A protein surface that mixes carboxylates with tyrosines and aliphatic side chains sets a binder two tasks at once: covering the nonpolar groups, and compensating the charged ones for any water they lose. The largely helical site studied here, on a DUF3791 domain-containing protein from Bacillota, posed this problem for a nanobody (VHH).

Target sequence: MDKMMCESKELEFAIFCIENIASRLHVDAQKVYVTLSEQTNILKDYIIPEYEVLHTQSKDYIVDDIIDVMHERGVKL

Starting nanobody: EVQLVESGGRLVRTGGSLRLSCAASGRDLSGLALGWFRQAPGKEREVVAAIRWSSGRTWHADFVKGRFTISRDNAKNTVYLQMNSLKPEDTAVYYCAAGLSSFRESEVSYWGQGTQVTVSS

Structure prediction before any mutation:
């Protein structure tokens, strides 16, 4: 996040994604954050750059899509 | 190395339908997103639709508004673009593309040679 110039809308979108993934998977949001930003680079390399494509989609689509990316990169929660 | 071969581009009338195919070969497609881009003369190439190979999850650009549908056949390693209600503005070279988990052109690693679609009035 701090390596990319995030606008407020992209930061809010990142928080939205983290919270909804946490809710879907019944895990703490901090664990989701660590997974997406420290164990992988999904947050800064996928979620933030794909904002314009993803933010127009439903919550379930967005969460499903990011979980797909996590699995493709070998990460499970 | 992935090889992508498009087919199905041709001349059709306004309002017509056309199905493009993209056969993929060379490696396992797991972890890839496959999709269609198009480029009209004098314009920048733009993404039309994409599909994640492993999950089958699709995305479509707003300008196709349900007129185009991307799909796949896992057994044939083939991606399709069903194009309905075609307009002259859809005239372009259509490229099959593949990249690592992204719908953005900058993340495309493999391109087909393109297939011409021409929509006449």
């Amino acid at each position: 996040m701090d390596k990319m110039m995030c606008e407020s809308k992209e930061l809010e979108f990142a928080i939205f994604c983290i919270e909804n993934i946490a809710s879907r998977l019944h895990v703490d949001a901090q664990k989701v954050y660590v997974t997406l930003s420290e164990q992988t680079n999904i947050l800064k390399d996928y979620i933030i750059p794909e904002y314009e494509v993803l933010h127009t989609q439903s919550k379930d689509y967005i969460v499903d899509d990011i979980i797909d990316v996590m699995h493709e990169r070998g990460v499970k929660l | 190395e992935v090889q992508l071969v498009e087919s199905g581009g041709r001349l059709v009338r306004t309002g017509g339908s056309l199905r493009l195919s993209c056969a993929a070969s060379g490696r396992d497609l797991s972890g890839l997103a496959l999709g269609w881009f198009r480029q009209a003369p004098g314009k920048e190439r733009e993404v039309v639709a994409a599909i994640r190979w492993s999950s089958g999850r699709t995305w479509h650009a707003d300008f196709v508004k349900g007129r185009f549908t991307i799909s796949r056949d896992n057994a044939k390693n083939t991606v399709y673009l069903q194009m309905n209600s075609l307009k002259p503005e859809d005239t372009a070279v259509y490229y099959c593309a593949a990249g690592l988990s992204s719908f953005r052109e900058s993340e495309v690693s493999y391109w087909g040679q393109g297939t011409q679609v021409t929509v006449s009035s």

All structures and effects came from computational prediction of the interface, and none was confirmed by experiment. Residues were numbered sequentially along each chain, not by an antibody scheme. Every swap was made in the binder's CDR loops and compared with the current lead, the best design up to that step. The first lead was the starting nanobody, which could not be placed reliably on the target.

## Step 1: Arg104→Tyr

Arg104→Tyr in CDR3 was predicted to impair binding. The swap traded a positive charge for a neutral aromatic ring, but neither version had a dependable pose, so no particular contact could be blamed. Arg104 stayed.

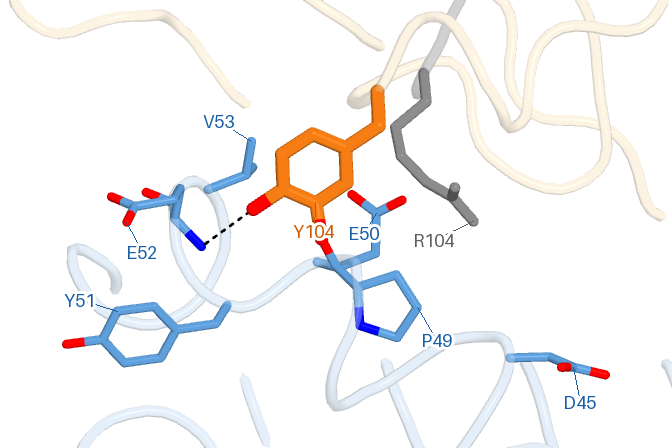
Arg104→Tyr is shown with target Asp45, Pro49, Glu50 and Val53, the old side chain in gray, the new one in orange and target residues in blue. These views use one predicted model apiece and draw its polar contacts as dashes; some don't hold up in repeat predictions, and the text doesn't count them.

## Step 2: Arg57→Tyr, Phe103→Lys, Arg104→His

With Arg57→Tyr in CDR2 and Phe103→Lys and Arg104→His in CDR3, computed binding went down. Two arginines were removed and a hydrophobic ring became a charged chain. The placement remained uncertain, the effects could not be separated, and all three swaps were dropped.

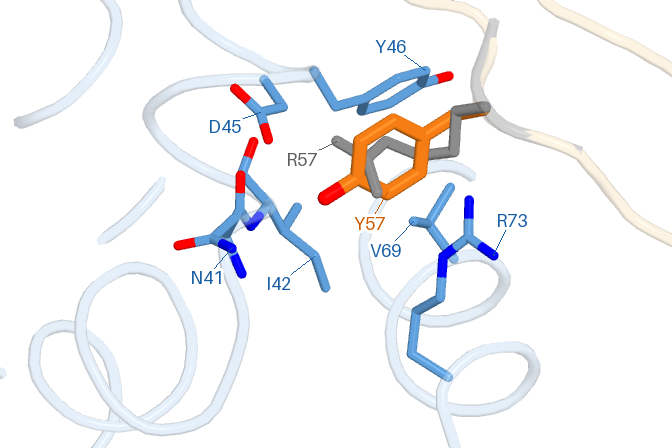
Arg57→Tyr is shown with target Asp45, Tyr46, Val69 and Arg73, the old binder laid onto the new pose.

## Step 3: Arg52→Met

Arg52→Met in CDR2 was expected to reduce affinity and was not kept. Methionine is long and flexible like arginine but lacks its charge and hydrogen-bond donors. Those polar features may have mattered, although no trustworthy pose showed how.

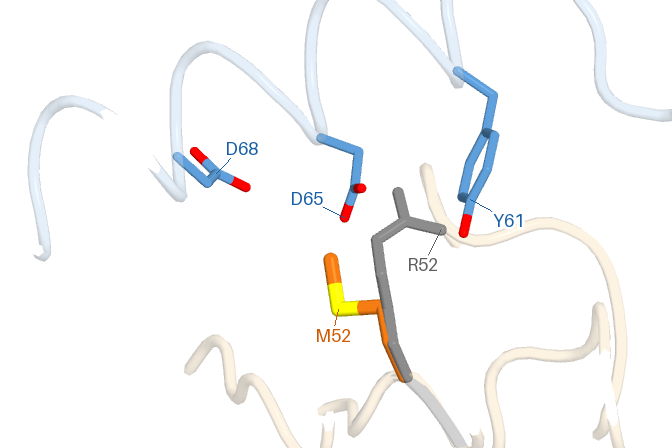
Arg52→Met is shown with target Tyr61, Asp65 and Asp68, the old binder laid onto the new pose.

## Step 4: Phe103→Asp

The Phe103→Asp variant was predicted to bind worse, so Phe103 remained. The contacts were unresolved, leaving two plausible causes: the loss of a hydrophobic ring, or the addition of negative charge against an acidic target.

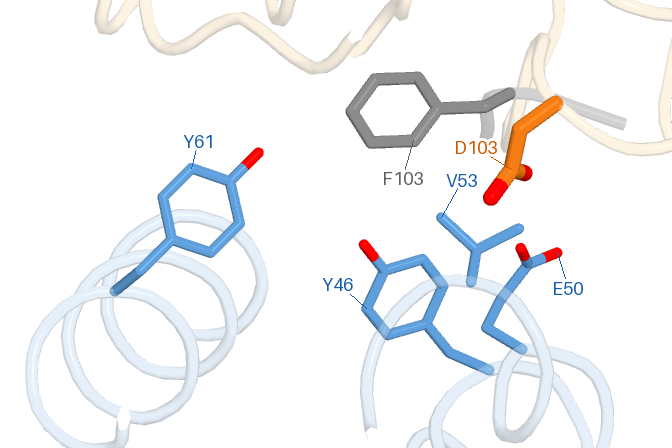
Phe103→Asp is shown with target Tyr46, Glu50, Val53 and Tyr61.

## Step 5: Gly31→Ala, Arg57→Phe, Phe103→Met

Combining Gly31→Ala in CDR1 with Arg57→Phe and Phe103→Met reduced predicted binding. The set added a methyl group, removed a positive charge and exchanged a ring for a flexible nonpolar chain. No reliable structure distinguished their effects, and the current lead stood.

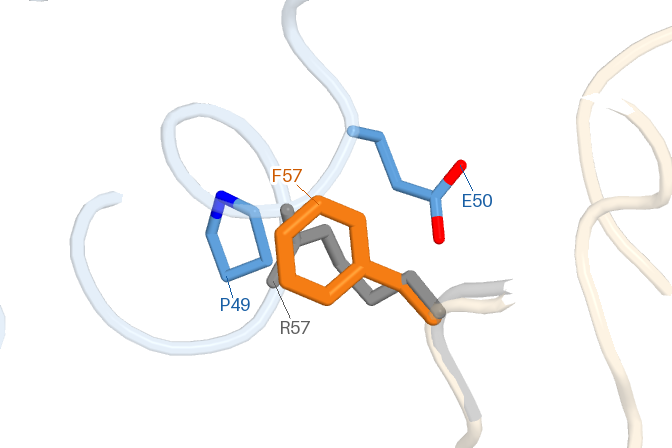
Arg57→Phe is shown with target Pro49 and Glu50, the old binder laid onto the new pose.

## Step 6: Ser101→Gly, Phe103→Pro

Ser101→Gly and Phe103→Pro together were predicted to impair binding and were discarded. Glycine loosens a backbone and proline restricts it, so CDR3 may have changed shape as well as losing a ring. The pose was too uncertain to tell.

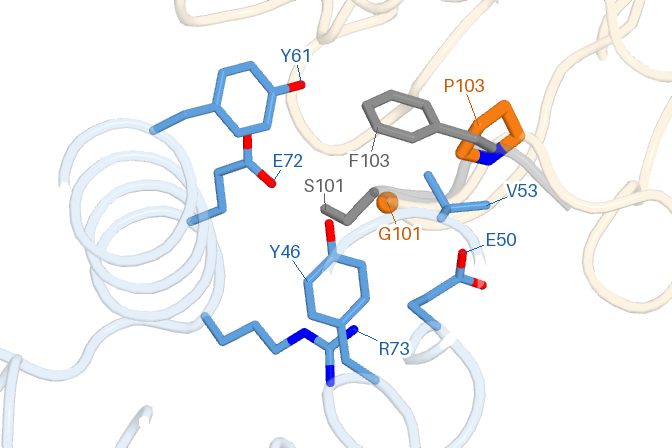
Phe103→Pro and Ser101→Gly are shown with target Tyr46, Glu50, Val53 and Glu72.

## Step 7: Gly31→Thr

Gly31→Thr was expected to enhance affinity, and this variant became the current lead. The nanobody now took up a well-defined position, in which its Thr31 only grazed target Glu72. So slight a contact hardly explained the gain. The β-branched threonine may instead have steadied CDR1 by allowing fewer backbone conformations than glycine.

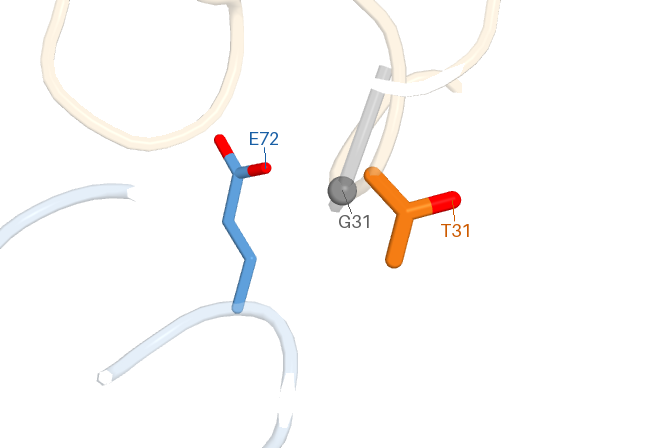
Gly31→Thr is shown with target Glu72.

## Step 8: Arg57→Gln

Computed binding went down with Arg57→Gln. In the current lead, Arg57 lay against target Tyr61, Asp64 and Asp65 and formed salt bridges with target Asp64 and Asp68. Glutamine kept only the tyrosine contact. A shorter, neutral side chain apparently could not serve this cluster of aspartates, and the arginine was retained.

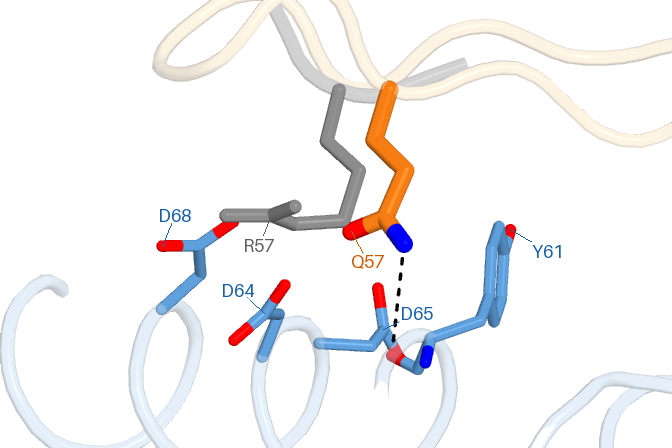
Arg57→Gln is shown with target Tyr61, Asp64, Asp65 and Asp68.

## Step 9: Ser102→Val

Ser102→Val in CDR3 was predicted to improve binding and was carried forward. The serine had hydrogen-bonded to target Glu50, whereas valine made no consistent contact with the target.

Its neighbours changed partners, however. Binder Ser101 moved its hydrogen bond from target Glu72 to target Glu50, and binder Phe103 gained packing against Glu50. Less favorably, binder Arg104 lost its packing there and binder Glu107 came close to the same negative charge. The benefit probably arose indirectly, from a repositioned loop.

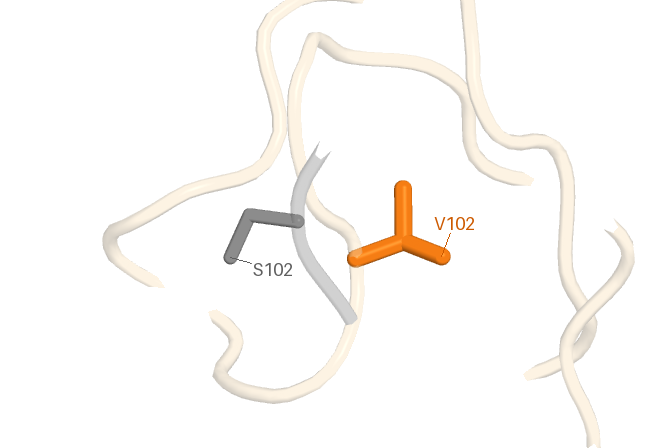
Ser102→Val is shown with the old binder laid onto the new pose and no target residue near enough to draw.

## Step 10: Arg57→Tyr, Trp59→Tyr, Phe103→Arg

A variant carrying Arg57→Tyr, Trp59→Tyr and Phe103→Arg was predicted to bind far worse and no longer had a reliable pose. In the current lead, Trp59 of CDR2 and Phe103 both rested on target Val53. Shrinking one ring and replacing the other with a charge may have disrupted that nonpolar contact, while tyrosine could not reproduce the salt bridges of binder Arg57. None of the swaps was kept.

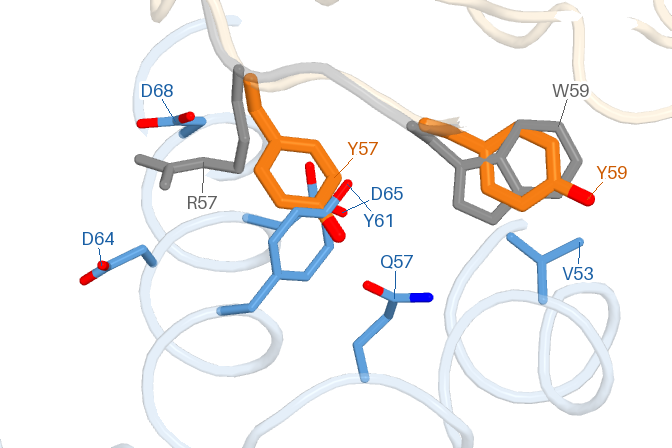
Arg57→Tyr and Trp59→Tyr are overlaid on the earlier pose with target Val53, Gln57, Tyr61, Asp64 and Asp68.

## Step 11: Ser101→Gly, Phe103→Asn

Ser101→Gly with Phe103→Asn sharply reduced predicted binding. The pair removed the hydroxyl that bonded to target Glu50 and the ring that covered target Glu50 and Val53. Either loss could have unseated CDR3. The variant could not be placed with confidence and was set aside.

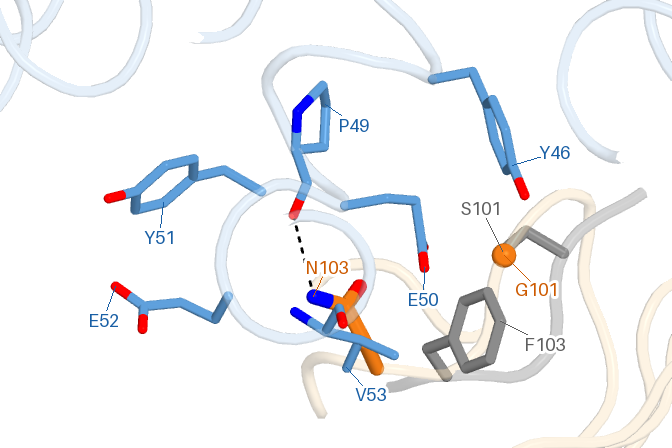
Phe103→Asn and Ser101→Gly are shown with target Tyr46, Pro49, Glu50 and Val53.

## Step 12: Arg57→Leu

Arg57→Leu alone was expected to reduce affinity greatly, and the pose became uncertain. Leucine offered a surface for packing but nothing to pair with target Asp64 and Asp68. Together with the glutamine result, this suggested that the position needed arginine's charge and reach. The current lead was unchanged.

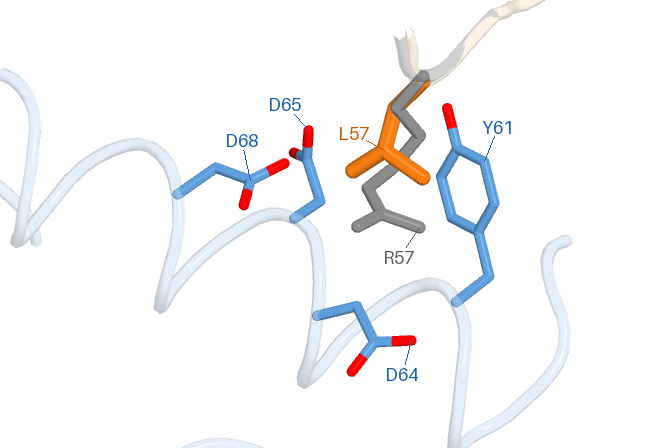
Arg57→Leu is overlaid on the earlier pose with target Tyr61, Asp64, Asp65 and Asp68.

## Step 13: Ser54→His

After Ser54→His in CDR2, predicted binding was essentially unchanged. The serine had touched and hydrogen-bonded to target Glu72. Histidine made no lasting contact, and binder Arg52 also lost its packing against that glutamate. These contacts seemed to contribute little overall, perhaps because water could replace them. With no gain from the swap, Ser54 stayed.

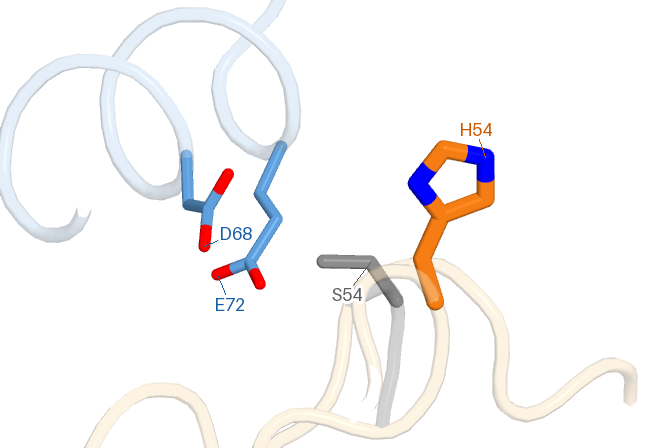
Ser54→His is shown with target Asp68 and Glu72.

## Step 14: Ser30→Tyr, Arg52→Leu, Phe103→Met

With Ser30→Tyr, Arg52→Leu and Phe103→Met, computed binding went down steeply and no dependable pose remained. Binder Ser30, in CDR1, had only brushed target Glu72. Binder Arg52, by contrast, had formed salt bridges with target Asp65 and Glu72 and a hydrogen bond with target Tyr46, none of which a leucine side chain could make. That loss was a likely contributor, though the other swaps may have shared the blame. All three were dropped.

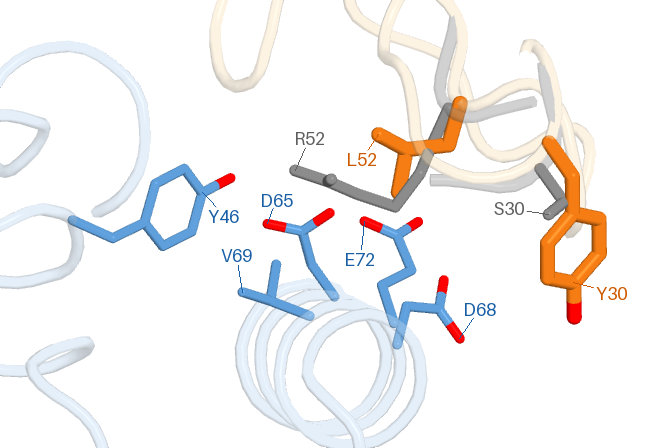
Arg52→Leu and Ser30→Tyr are overlaid on the earlier pose with target Tyr46, Asp65, Asp68 and Glu72.

## Step 15: Ser101→Thr, Ser109→Asp

The CDR3 pair Ser101→Thr and Ser109→Asp improved predicted binding and entered the current lead. Binder position 101 exchanged its hydrogen bond to target Glu50 for packing against target Tyr46, plausibly helped by threonine's extra methyl group. Binder position 109 had no persistent target contact before or after. Neither swap was tested alone, so the credit belonged to the pair.

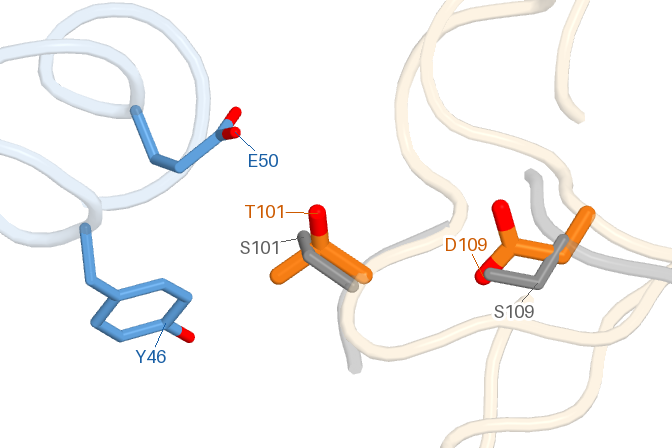
Ser101→Thr and Ser109→Asp are shown with target Tyr46 and Glu50.

## Step 16: Arg57→Tyr, Thr101→Met

Arg57→Tyr with Thr101→Met was predicted to impair binding severely, leaving the nanobody's position in doubt. Target Asp64 and Asp68 again lost their charged partner, and the longer methionine may have fitted poorly where threonine had met target Tyr46. The current lead was retained.

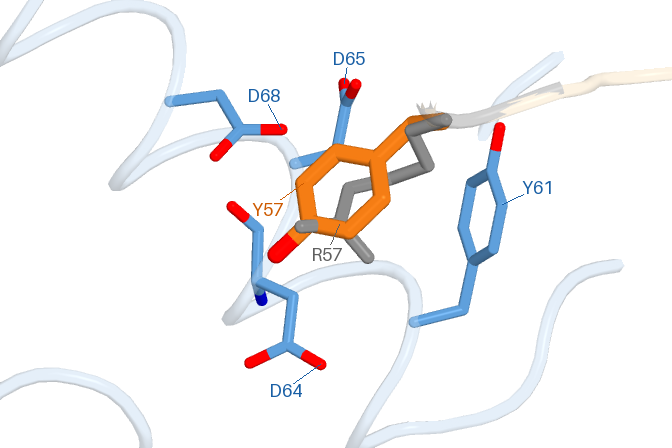
Arg57→Tyr is overlaid on the earlier pose with target Tyr61, Asp64, Asp65 and Asp68.

## Step 17: Leu100→Arg, Thr101→Ser, Glu107→Ala

Leu100→Arg, Thr101→Ser and Glu107→Ala, all in CDR3, were together expected to enhance affinity and were adopted. Where leucine had made no stable contact, binder Arg100 formed a salt bridge with target Asp45, although it also lay against the like-charged target Arg73. The restored serine regained its hydrogen bond to target Glu50 and packed against both that residue and target Tyr46.

Binder Ala107 only skimmed target Glu50, but it ended the close approach of two carboxylates, and binder Arg104 gained packing against target Pro49 and Glu50. Better charge matching was a reasonable explanation, though no single swap could be credited.

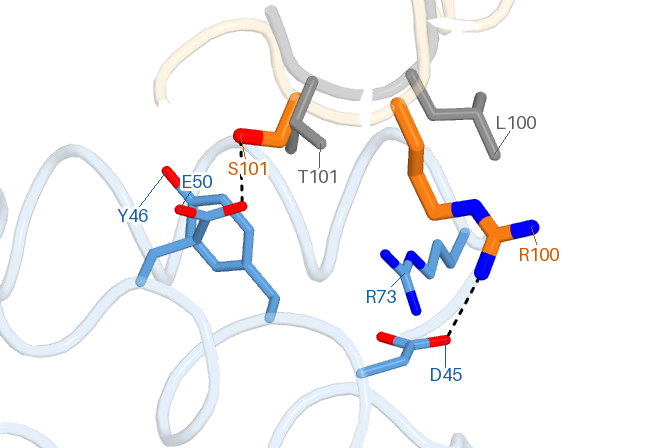
Thr101→Ser and Leu100→Arg are shown with target Asp45, Tyr46, Glu50 and Arg73.

## The resulting design

The lead from step 17 was the best overall and was predicted to bind far better than the start, with a confidently modelled interface. It carried Gly31→Thr, Leu100→Arg, Ser102→Val, Glu107→Ala and Ser109→Asp.

Final nanobody: EVQLVESGGRLVRTGGSLRLSCAASGRDLSTLALGWFRQAPGKEREVVAAIRWSSGRTWHADFVKGRFTISRDNAKNTVYLQMNSLKPEDTAVYYCAAGRSVFRESAVDYWGQGTQVTVSS

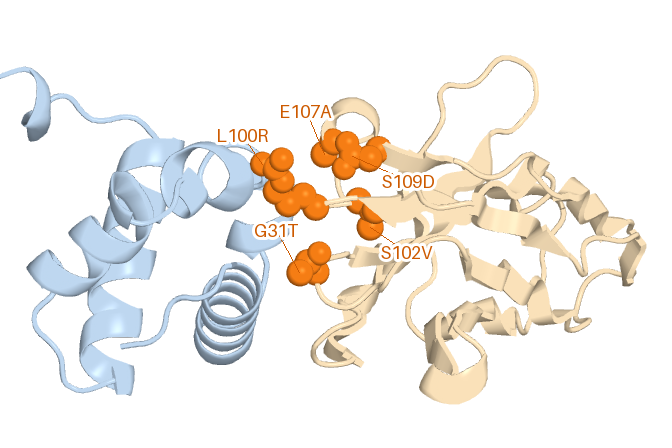
The whole final complex is shown with the target in pale blue, the binder in pale orange and side chains that differ from the start as orange spheres.

## What this target wanted from a binder

The predictions favored long, positively charged side chains facing the target's carboxylates. In CDR2, Arg57 paired with target Asp64 and Asp68, and Arg52 with target Asp65 and Glu72. In CDR3, Arg100 reached target Asp45, while Arg104 paired with target Glu50 and hydrogen-bonded to the backbone of target Pro49. Single swaps supported arginine at binder positions 52, 57 and 104, whereas Arg100 was tested only in combination.

Aromatic rings supplied nonpolar contact, with binder Trp59 and Phe103 both covering target Val53. Every variant lacking either was predicted to bind worse, although only Phe103→Asp was tested alone. Small polar residues completed the interface: binder Ser101, Ser55 and Ser54 hydrogen-bonded to target Glu50, Asp68 and Glu72, respectively, and binder Thr58 made a backbone hydrogen bond with target Tyr61. Of these, position 54 tolerated histidine. The predictions also favored threonine at binder position 31 and valine at 102, β-branched residues that probably shaped the loops while scarcely meeting the target.

The changes to avoid, by these predictions, were neutral replacements for binder Arg52, Arg57 or Arg104, loss of the ring at position 103 and, more tentatively, an acidic side chain close to target Glu50.